# Reworking a Nanobody Against MMP9

The target is MMP9 from *Lepeophtheirus salmonis*, possibly only one domain of it, and the binder is a nanobody. Residues are numbered sequentially along each chain.

Target sequence: MKTFLIATLLVAQYASSVLGCQTTTGENCIFPFTYREMTFSKCSKADYDKYWCATSVNSDGSFKTFGDCNSNCPMEIHSPTKECLTVGGIPCQFPFSYNGNTYSKCTSADNNGVKWCPINKYPGSSEAYHYEECNMTSQCEA

Starting binder sequence: DVQLVESGGGLVQPGGSLRLSCAASESKDYLYLMAWYRQGPGEQRELVAVIMMADRITYADSVKGRFTISRDNAKNMVYLLMSNLRPEDTAVYYCNRRGFKPWGQGTQVTVSS

Predicted starting complex, target first:
Amino acid sequence: MKTFLIATLLVAQYASSVLGCQTTTGENCIFPFTYREMTFSKCSKADYDKYWCATSVNSDGSFKTFGDCNSNCPMEIHSPTKECLTVGGIPCQFPFSYNGNTYSKCTSADNNGVKWCPINKYPGSSEAYHYEECNMTSQCEA
Amino acid sequence: DVQLVESGGGLVQPGGSLRLSCAASESKDYLYLMAWYRQGPGEQRELVAVIMMADRITYADSVKGRFTISRDNAKNMVYLLMSNLRPEDTAVYYCNRRGFKPWGQGTQVTVSS
């Protein structure tokens, strides 16, 4: 009975590795990891043209090393035909507050005509702290 | 507060080359998206080139095959090598991390005979 419980815990941790969620060079993906203060439980295309994951993390959970995910990994999929994405492929977070105004779309406010959105917000708040240019070929005008 | 300083602009003849440099203050994450923008007379600021994680690179169609973006993370530098320059490339060029303020002063490129 105790040996079965230990094996169950090891299988759960090992099953995450053994389910083939590794990089294309054979390193295990580590979840969760953080990047730009966003938390990821899947491979992501954030700021990259391929799905990637952390292969090591710092003590605060931020990624330290990374690699390209193999095809068996869980993927965080975002569609530019259904979502407003930034130029880095990260979903815009709406609504948000900026200088006393509330926005439900990308804005060029204070940015010399370049439209932008937040990529994260403080928990439970419309206030944001990281921003990026909107990819206006994605679904930003709806 | 990250500061961005563009340099390397100047007057050049059509068909000429320039190498622009962007010096960034200390950066913690070299996986940040970095980009070059330009603003021509009477025009809005437009994206020219982007460099991302693992040196993923995209270019505006108007500069593809003529411009090359690169970076040196050890020096906190981003570069734009511009070749086969044309009069329509005349603009103030800006580097930026996220396409969001603050913006540097930019560097003027003038392509004229």

All structures and binding effects here are computed, not measured: each verdict reflects how a structure prediction model scored the interface.

## 1. Mutant L31I, L33R, G99A

The starting design is the first reference. In its CDR1, L31 packs against the target's Y35, F63 and F66 and makes a backbone hydrogen bond to Y35, while L33 lies loosely near D47, V87 and G88. In CDR3, G99 makes a backbone hydrogen bond to N111.

Looking at L31I, L33R and G99A together, the predicted binding verdict is unfavorable, so the starting design remains the reference. I31 loses all steady contact, R33 packs on D47, and A99 keeps the N111 bond while touching E133. The lost CDR1 contacts probably matter, but the replacements are not separated.

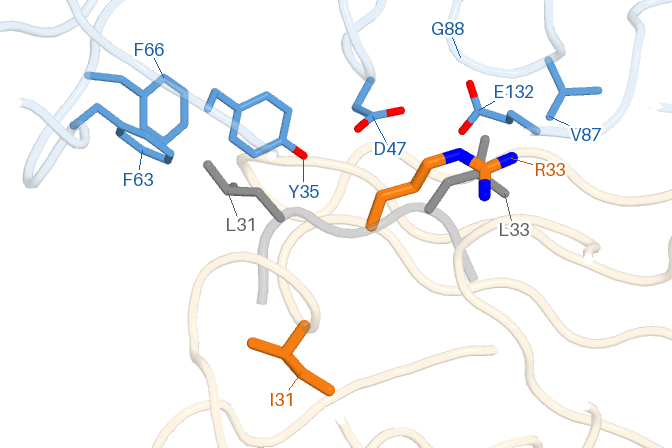
L31I and L33R near the target's Y35, D47, F63 and V87, with old side chains gray, new ones orange and target residues blue. These views use one predicted model apiece and draw its polar contacts as dashes; the description keeps to bonds found in a majority of the models.

## 2. Mutant A54F, R98K, K101F

A54, in CDR2, packs on Y48. In CDR3, R98 packs on R36 and E132, with its positive charge close to that of R36, and pairs backbone to backbone with E133. K101 hydrogen-bonds to Y98, packs on D110 and makes a backbone hydrogen bond to N111.

In this variant, the binder's predicted hold on the target is much weaker, and the reference is unchanged. The model gives no trustworthy placement for the new side chains. One likely contributor is K101F, since phenylalanine's side chain cannot replace the hydrogen bond to Y98.

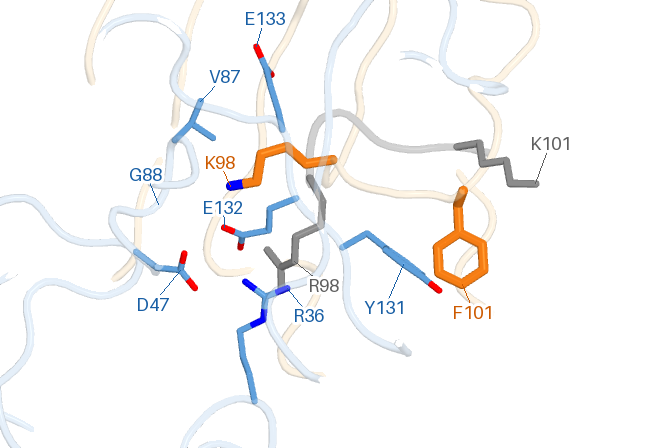
R98K and K101F near the target's R36, D47, Y131, E132 and E133.

## 3. Mutant L33M

This mutant has a single replacement, at the CDR1 position where L33 sits lightly against D47, V87 and G88.

L33M is predicted to be binding-neutral, and the reference stays as it was. M33 packs more definitely on the same three residues, and the binder's M53 adds a contact with F63. Swapping one flexible, greasy side chain for another probably changes too little to matter.

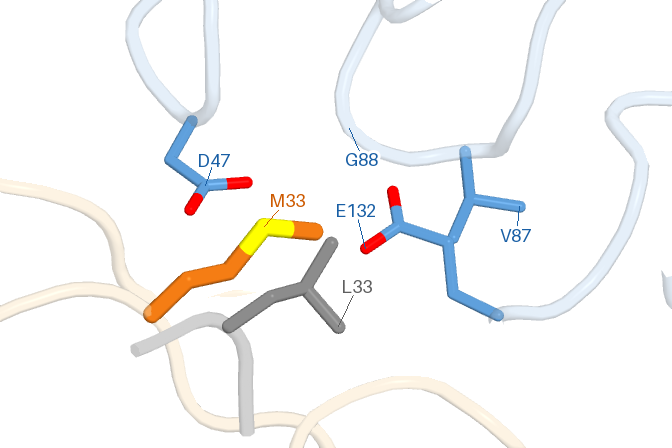
L33M near the target's D47, V87, G88 and E132.

## 4. Mutant G99E, F100W

Both replacements are in CDR3. G99 offers its backbone hydrogen bond to N111, and F100 packs on the aromatic residues W116 and Y131.

Predicted binding to the target under G99E and F100W is severely impaired, so the reference does not move. Neither new side chain has a reliable modelled position. Glutamate brings bulk and charge where glycine had no side chain, a plausible source of trouble, but the pair cannot be untangled here.

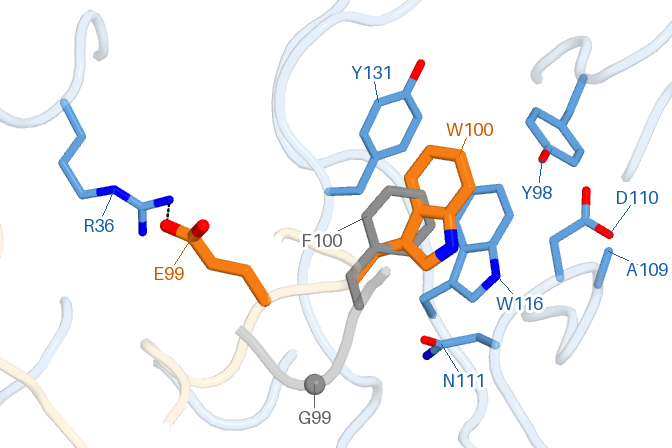
G99E and F100W near the target's Y98, D110, N111, W116 and Y131.

## 5. Mutant L33I, M53V, R98D

L33 rests near D47 and V87. M53, in CDR2, packs on Y48, W52 and F66 and pairs backbone to backbone with D47. R98 lies between R36 and E132.

Given L33I, M53V and R98D, the model would expect binding that is greatly diminished; the starting design is still the reference. The new contacts cannot be read with confidence. R98D puts a negative charge near the target's E132 and E133, where repulsion is a reasonable suspicion.

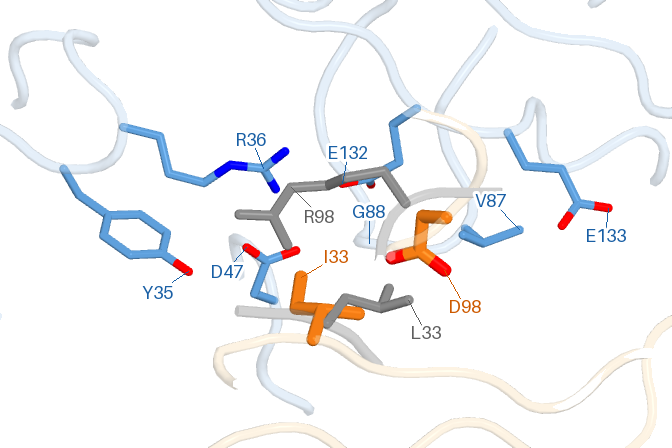
R98D and L33I near the target's R36, D47, V87, E132 and E133, with the variant laid onto the earlier design's pose.

## 6. Mutant F100W, K101V

F100 again starts out packed on W116 and Y131. Beside it, K101 reaches Y98 and D110 and bonds to N111 through its backbone.

Predicted binding is what is examined for this variant, and the result is a loss relative to the reference, which is kept. The modelled contacts are too uncertain to interpret. Valine's side chain cannot form the hydrogen bond K101 made to Y98, which may contribute.

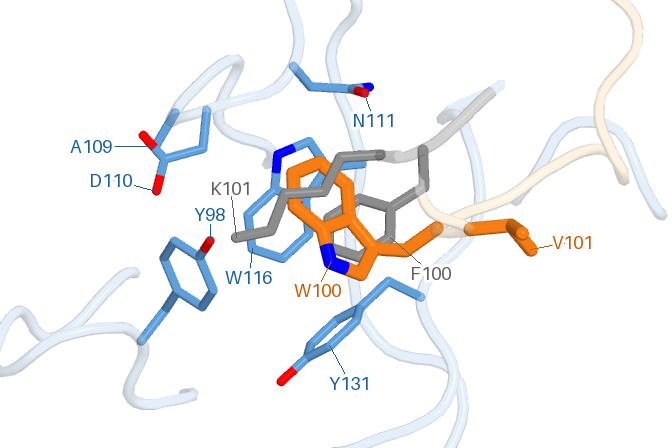
F100W and K101V near the target's Y98, D110, N111, W116 and Y131.

## 7. Mutant R98G, F100W

R98 packs on R36 and E132 in addition to its backbone pairing with E133; F100 packs on W116 and Y131.

Looking at R98G with F100W, the predicted binding verdict is favorable, and this mutant becomes the reference. G98 keeps the backbone pairing with E133. W100 packs on Y98, N111, W116 and Y131, and the binder's Y32 now touches Y35. Removing a positive charge near R36 and widening the aromatic surface at 100 may both help, in unknown shares.

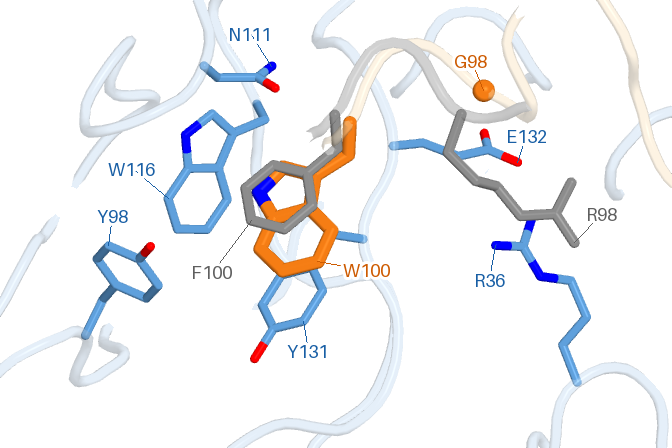
R98G and F100W near the target's R36, Y98, N111, W116 and Y131.

## 8. Mutant L33W

In the new reference, L33 packs on D47 and V87. Here it alone is replaced.

In the L33W variant, the binder's predicted hold on the target is stronger, and W33 is carried forward. It packs on the same two residues, while Y32 loses its contact with Y35, so the contact list does not explain the gain. Tryptophan's larger aromatic surface is a possible reason.

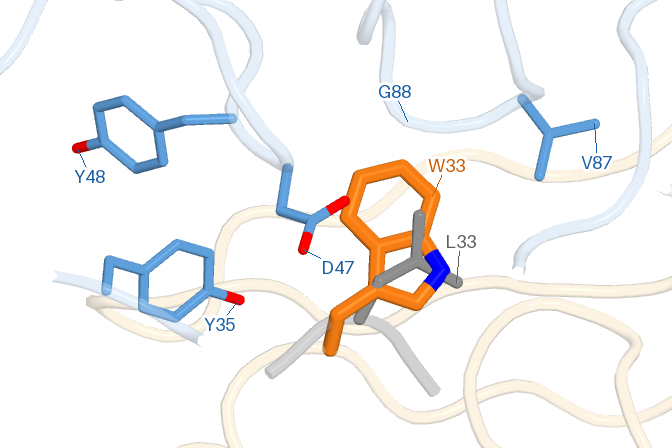
L33W near the target's Y35, D47, Y48, V87 and G88.

## 9. Mutant Y32D, W100S

Y32, in CDR1, packs on F63. W100, in CDR3, packs on Y98, N111, W116 and Y131.

Y32D with W100S is predicted to be a large loss for binding, and the reference with W33 stands. No dependable contacts are modelled for either new residue. Both replacements trade an aromatic side chain beside target aromatics for a small polar or charged one, probably a poor exchange.

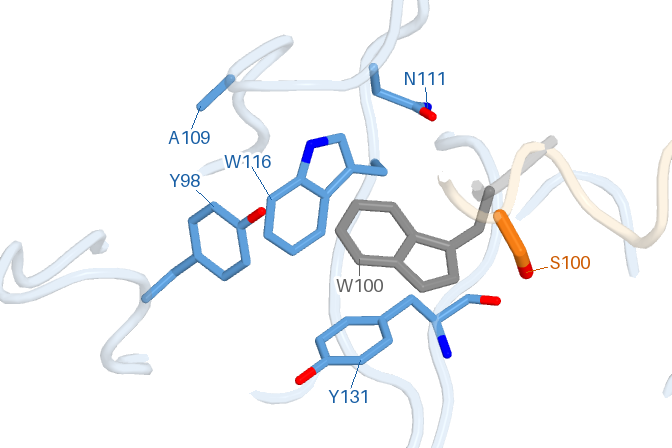
W100S near the target's Y98, N111, W116 and Y131, with the variant laid onto the earlier design's pose.

## 10. Mutant M52Y, R97K, G99R

M52, in CDR2, packs on Y48 and D49. R97, in CDR3, packs on R36 despite their like charges, and G99 supplies the backbone hydrogen bond to N111.

Predicted binding to the target under these three replacements is badly impaired, leaving the reference in place. The new side chains have no settled positions. R97K preserves the charge, whereas G99R adds a long side chain where there was none; that bulk is a likely, though unproven, problem.

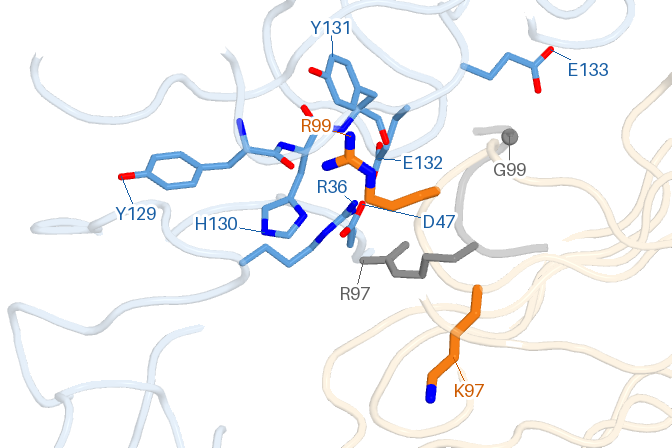
G99R and R97K near the target's R36, Y131, E132 and E133, with the variant laid onto the earlier design's pose.

## 11. Mutant D29I, R97N, W100L

D29, in CDR1, sits loosely by Y35, R36 and F63. R97 packs on R36, and W100 covers Y98, N111, W116 and Y131.

Given D29I, R97N and W100L, the model would expect binding that is much diminished, and the reference is retained. The contacts are again unresolved. Leucine is greasy but not aromatic, so W100L may sacrifice useful stacking surface; the other two replacements could also contribute.

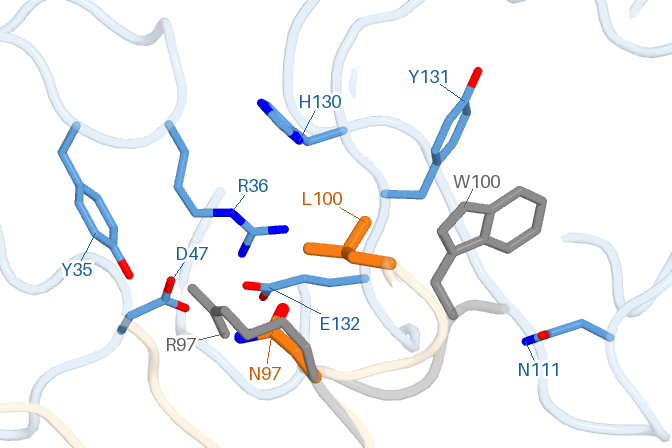
W100L and R97N near the target's R36, N111, Y131 and E132, with the variant laid onto the earlier design's pose.

## 12. Mutant W33Y, G98H

W33 packs on D47 and V87. G98 has only its backbone pairing with E133.

Predicted binding is examined for W33Y with G98H, and the result is a gain over the reference, which this mutant now replaces. Y33 keeps both contacts and adds a side-chain hydrogen bond to the backbone of V87. H98 hydrogen-bonds to R36 and D47, packs on both and on E132, and keeps the E133 pairing. The added polar contacts probably help, though the two contributions are not separated.

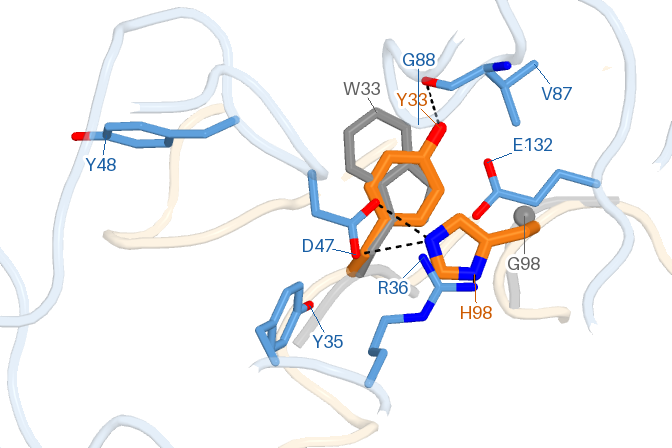
G98H and W33Y near the target's R36, D47, V87 and E132.

## 13. Mutant Y30S, R56T, H98R

Y30, in CDR1, has no steady contact. R56, in CDR2, packs on Y48 and D49 and forms a salt bridge with D49, though K50 is also near. H98 bonds to R36 and D47.

Looking at the three replacements together, the predicted binding verdict is unfavorable, and the reference holds. S30 stays free of the target, and T56 keeps its packing but not the salt bridge. R98 gains a salt bridge with D47 and a hydrogen bond to Y35, so contacts alone do not explain the loss. Renewed like charge near R36 is one possible cost.

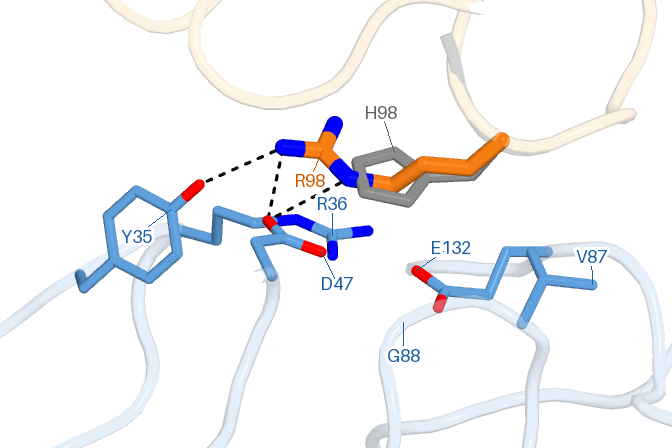
H98R near the target's Y35, R36, D47 and E132.

## 14. Mutant A54P, R56Y, H98R

A54 lies lightly against Y48 and F66. R56 has its salt bridge with D49, and H98 its contacts with R36, D47 and E132.

In this variant, the binder's predicted hold on the target is far weaker, so the reference is not replaced. P54 packs on Y48 and F66, and Y56 on Y48 and D49. R98 retains only the backbone pairing with E133, and Y33 loses its bond to V87. Those lost polar contacts plausibly matter, without showing which replacement is responsible.

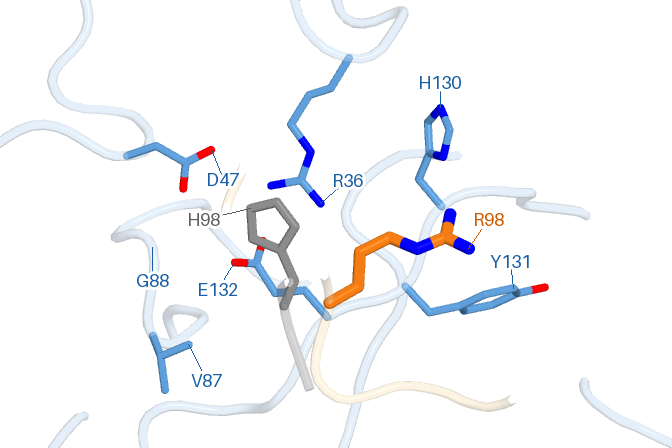
H98R near the target's R36, D47, Y131 and E132.

## 15. Mutant R56T, I57T, K101H

R56 bridges to D49 with K50 nearby. I57, also in CDR2, has no steady contact. K101 hydrogen-bonds to Y98 and, through its backbone, to N111.

R56T, I57T and K101H together are predicted to be a gain for binding, and the mutant becomes the reference. T56 packs on D49 only, T57 remains free, and H101's side chain bonds to the backbone of D110. Elsewhere, D29 bonds to the backbone of R36, Q44 packs on G113, and R45 pairs backbone to backbone with N112. These new contacts may outweigh the lost ones, but no single replacement can be credited.

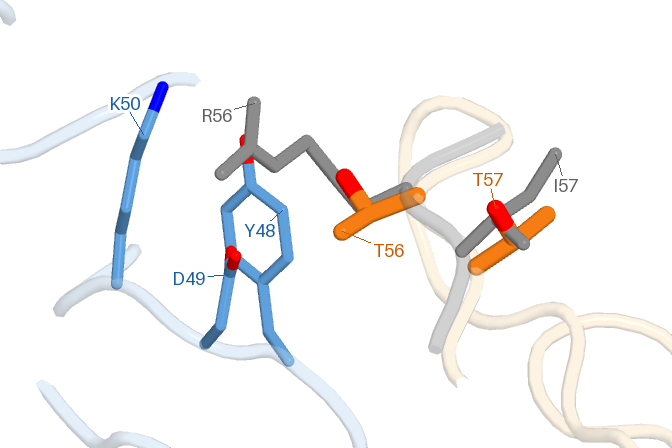
R56T and I57T near the target's Y48, D49 and K50.

## 16. Mutant H98M, G99Q, H101R

Three CDR3 positions change. H98 bonds to R36 and D47, G99 to N111 through its backbone, and H101 to the backbone of D110.

Predicted binding to the target under this trio is heavily impaired, and the reference remains. No firm contacts emerge for the new residues. Methionine is a poor stand-in for histidine's polar contacts, a likely part of the loss.

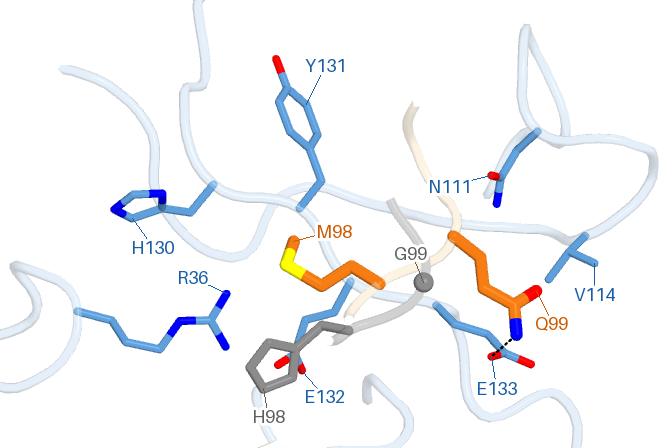
H98M and G99Q near the target's R36, N111, E132 and E133.

## 17. Mutant D29I, W100L

D29 now packs on Y35 and R36, with a backbone hydrogen bond to Y35 and a side-chain one to the backbone of R36. W100 covers Y98, N111, W116 and Y131.

Given D29I and W100L, the model would expect binding that is strongly diminished, so the reference is kept. I29 has no steady contact, and L100 reaches only W116 and Y131. H101 gains a backbone bond to N111, but Y33 loses its bond to V87. Isoleucine cannot replace aspartate's side-chain hydrogen bond, and leucine lacks tryptophan's aromatic surface; either could be costly.

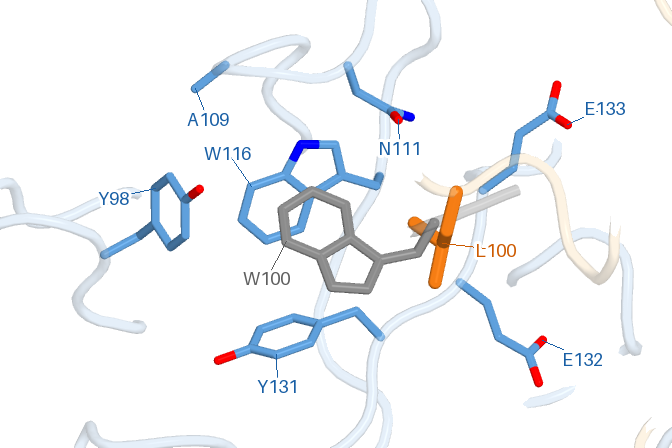
W100L near the target's Y98, N111, W116 and Y131.

## The final design

The best design overall is the mutant from trial 15. It differs from the start by L33Y, R56T, I57T, R98H, F100W and K101H, and its predicted gain over the start is large.

Final binder sequence: DVQLVESGGGLVQPGGSLRLSCAASESKDYLYYMAWYRQGPGEQRELVAVIMMADTTTYADSVKGRFTISRDNAKNMVYLLMSNLRPEDTAVYYCNRHGWHPWGQGTQVTVSS

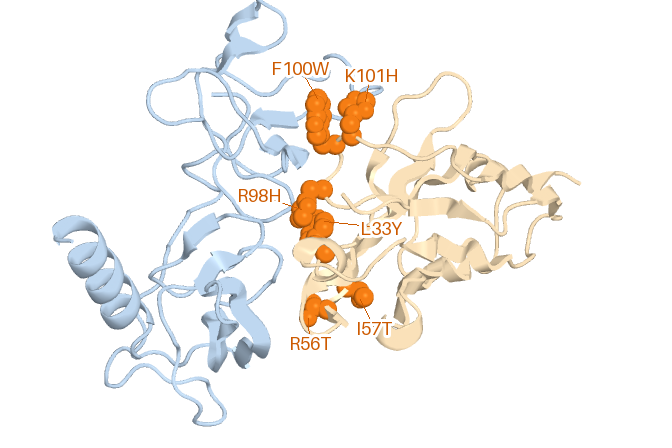
The whole final complex, with the target pale blue, the binder pale orange and the side chains that differ from the start shown as orange spheres.

## What this target wants from a binder

The predictions favor an aromatic side chain at binder position 33, against D47 and V87. Tryptophan outdoes leucine there on its own, methionine only matches leucine, and tyrosine is carried forward alongside H98. Position 100 appears to want a broad aromatic to cover Y98, N111, W116 and Y131: W100 is in the best design, while serine and leucine appear only in losing mutants, always with other replacements.

At position 98, histidine suits the mixed charges of R36, D47 and E132. Arginine, lysine, aspartate and methionine all coincide with losses there, though never alone. Position 101 seems to favor a side chain that can hydrogen-bond, but arginine's presence in a losing mutant shows that polarity may not suffice. G99 is best left alone: alanine, glutamate, arginine and glutamine all accompany losses.

In CDR1, keeping L31, Y32 and D29 is the cautious choice. In CDR2, M52 and M53 pack along D47, Y48 and W52, and no mutant that changes either one improves. The R56 salt bridge with D49 looks dispensable, since T56 is in the best design. Above all, the predictions advise against bulk at 99 and against giving up aromatic surface at 100.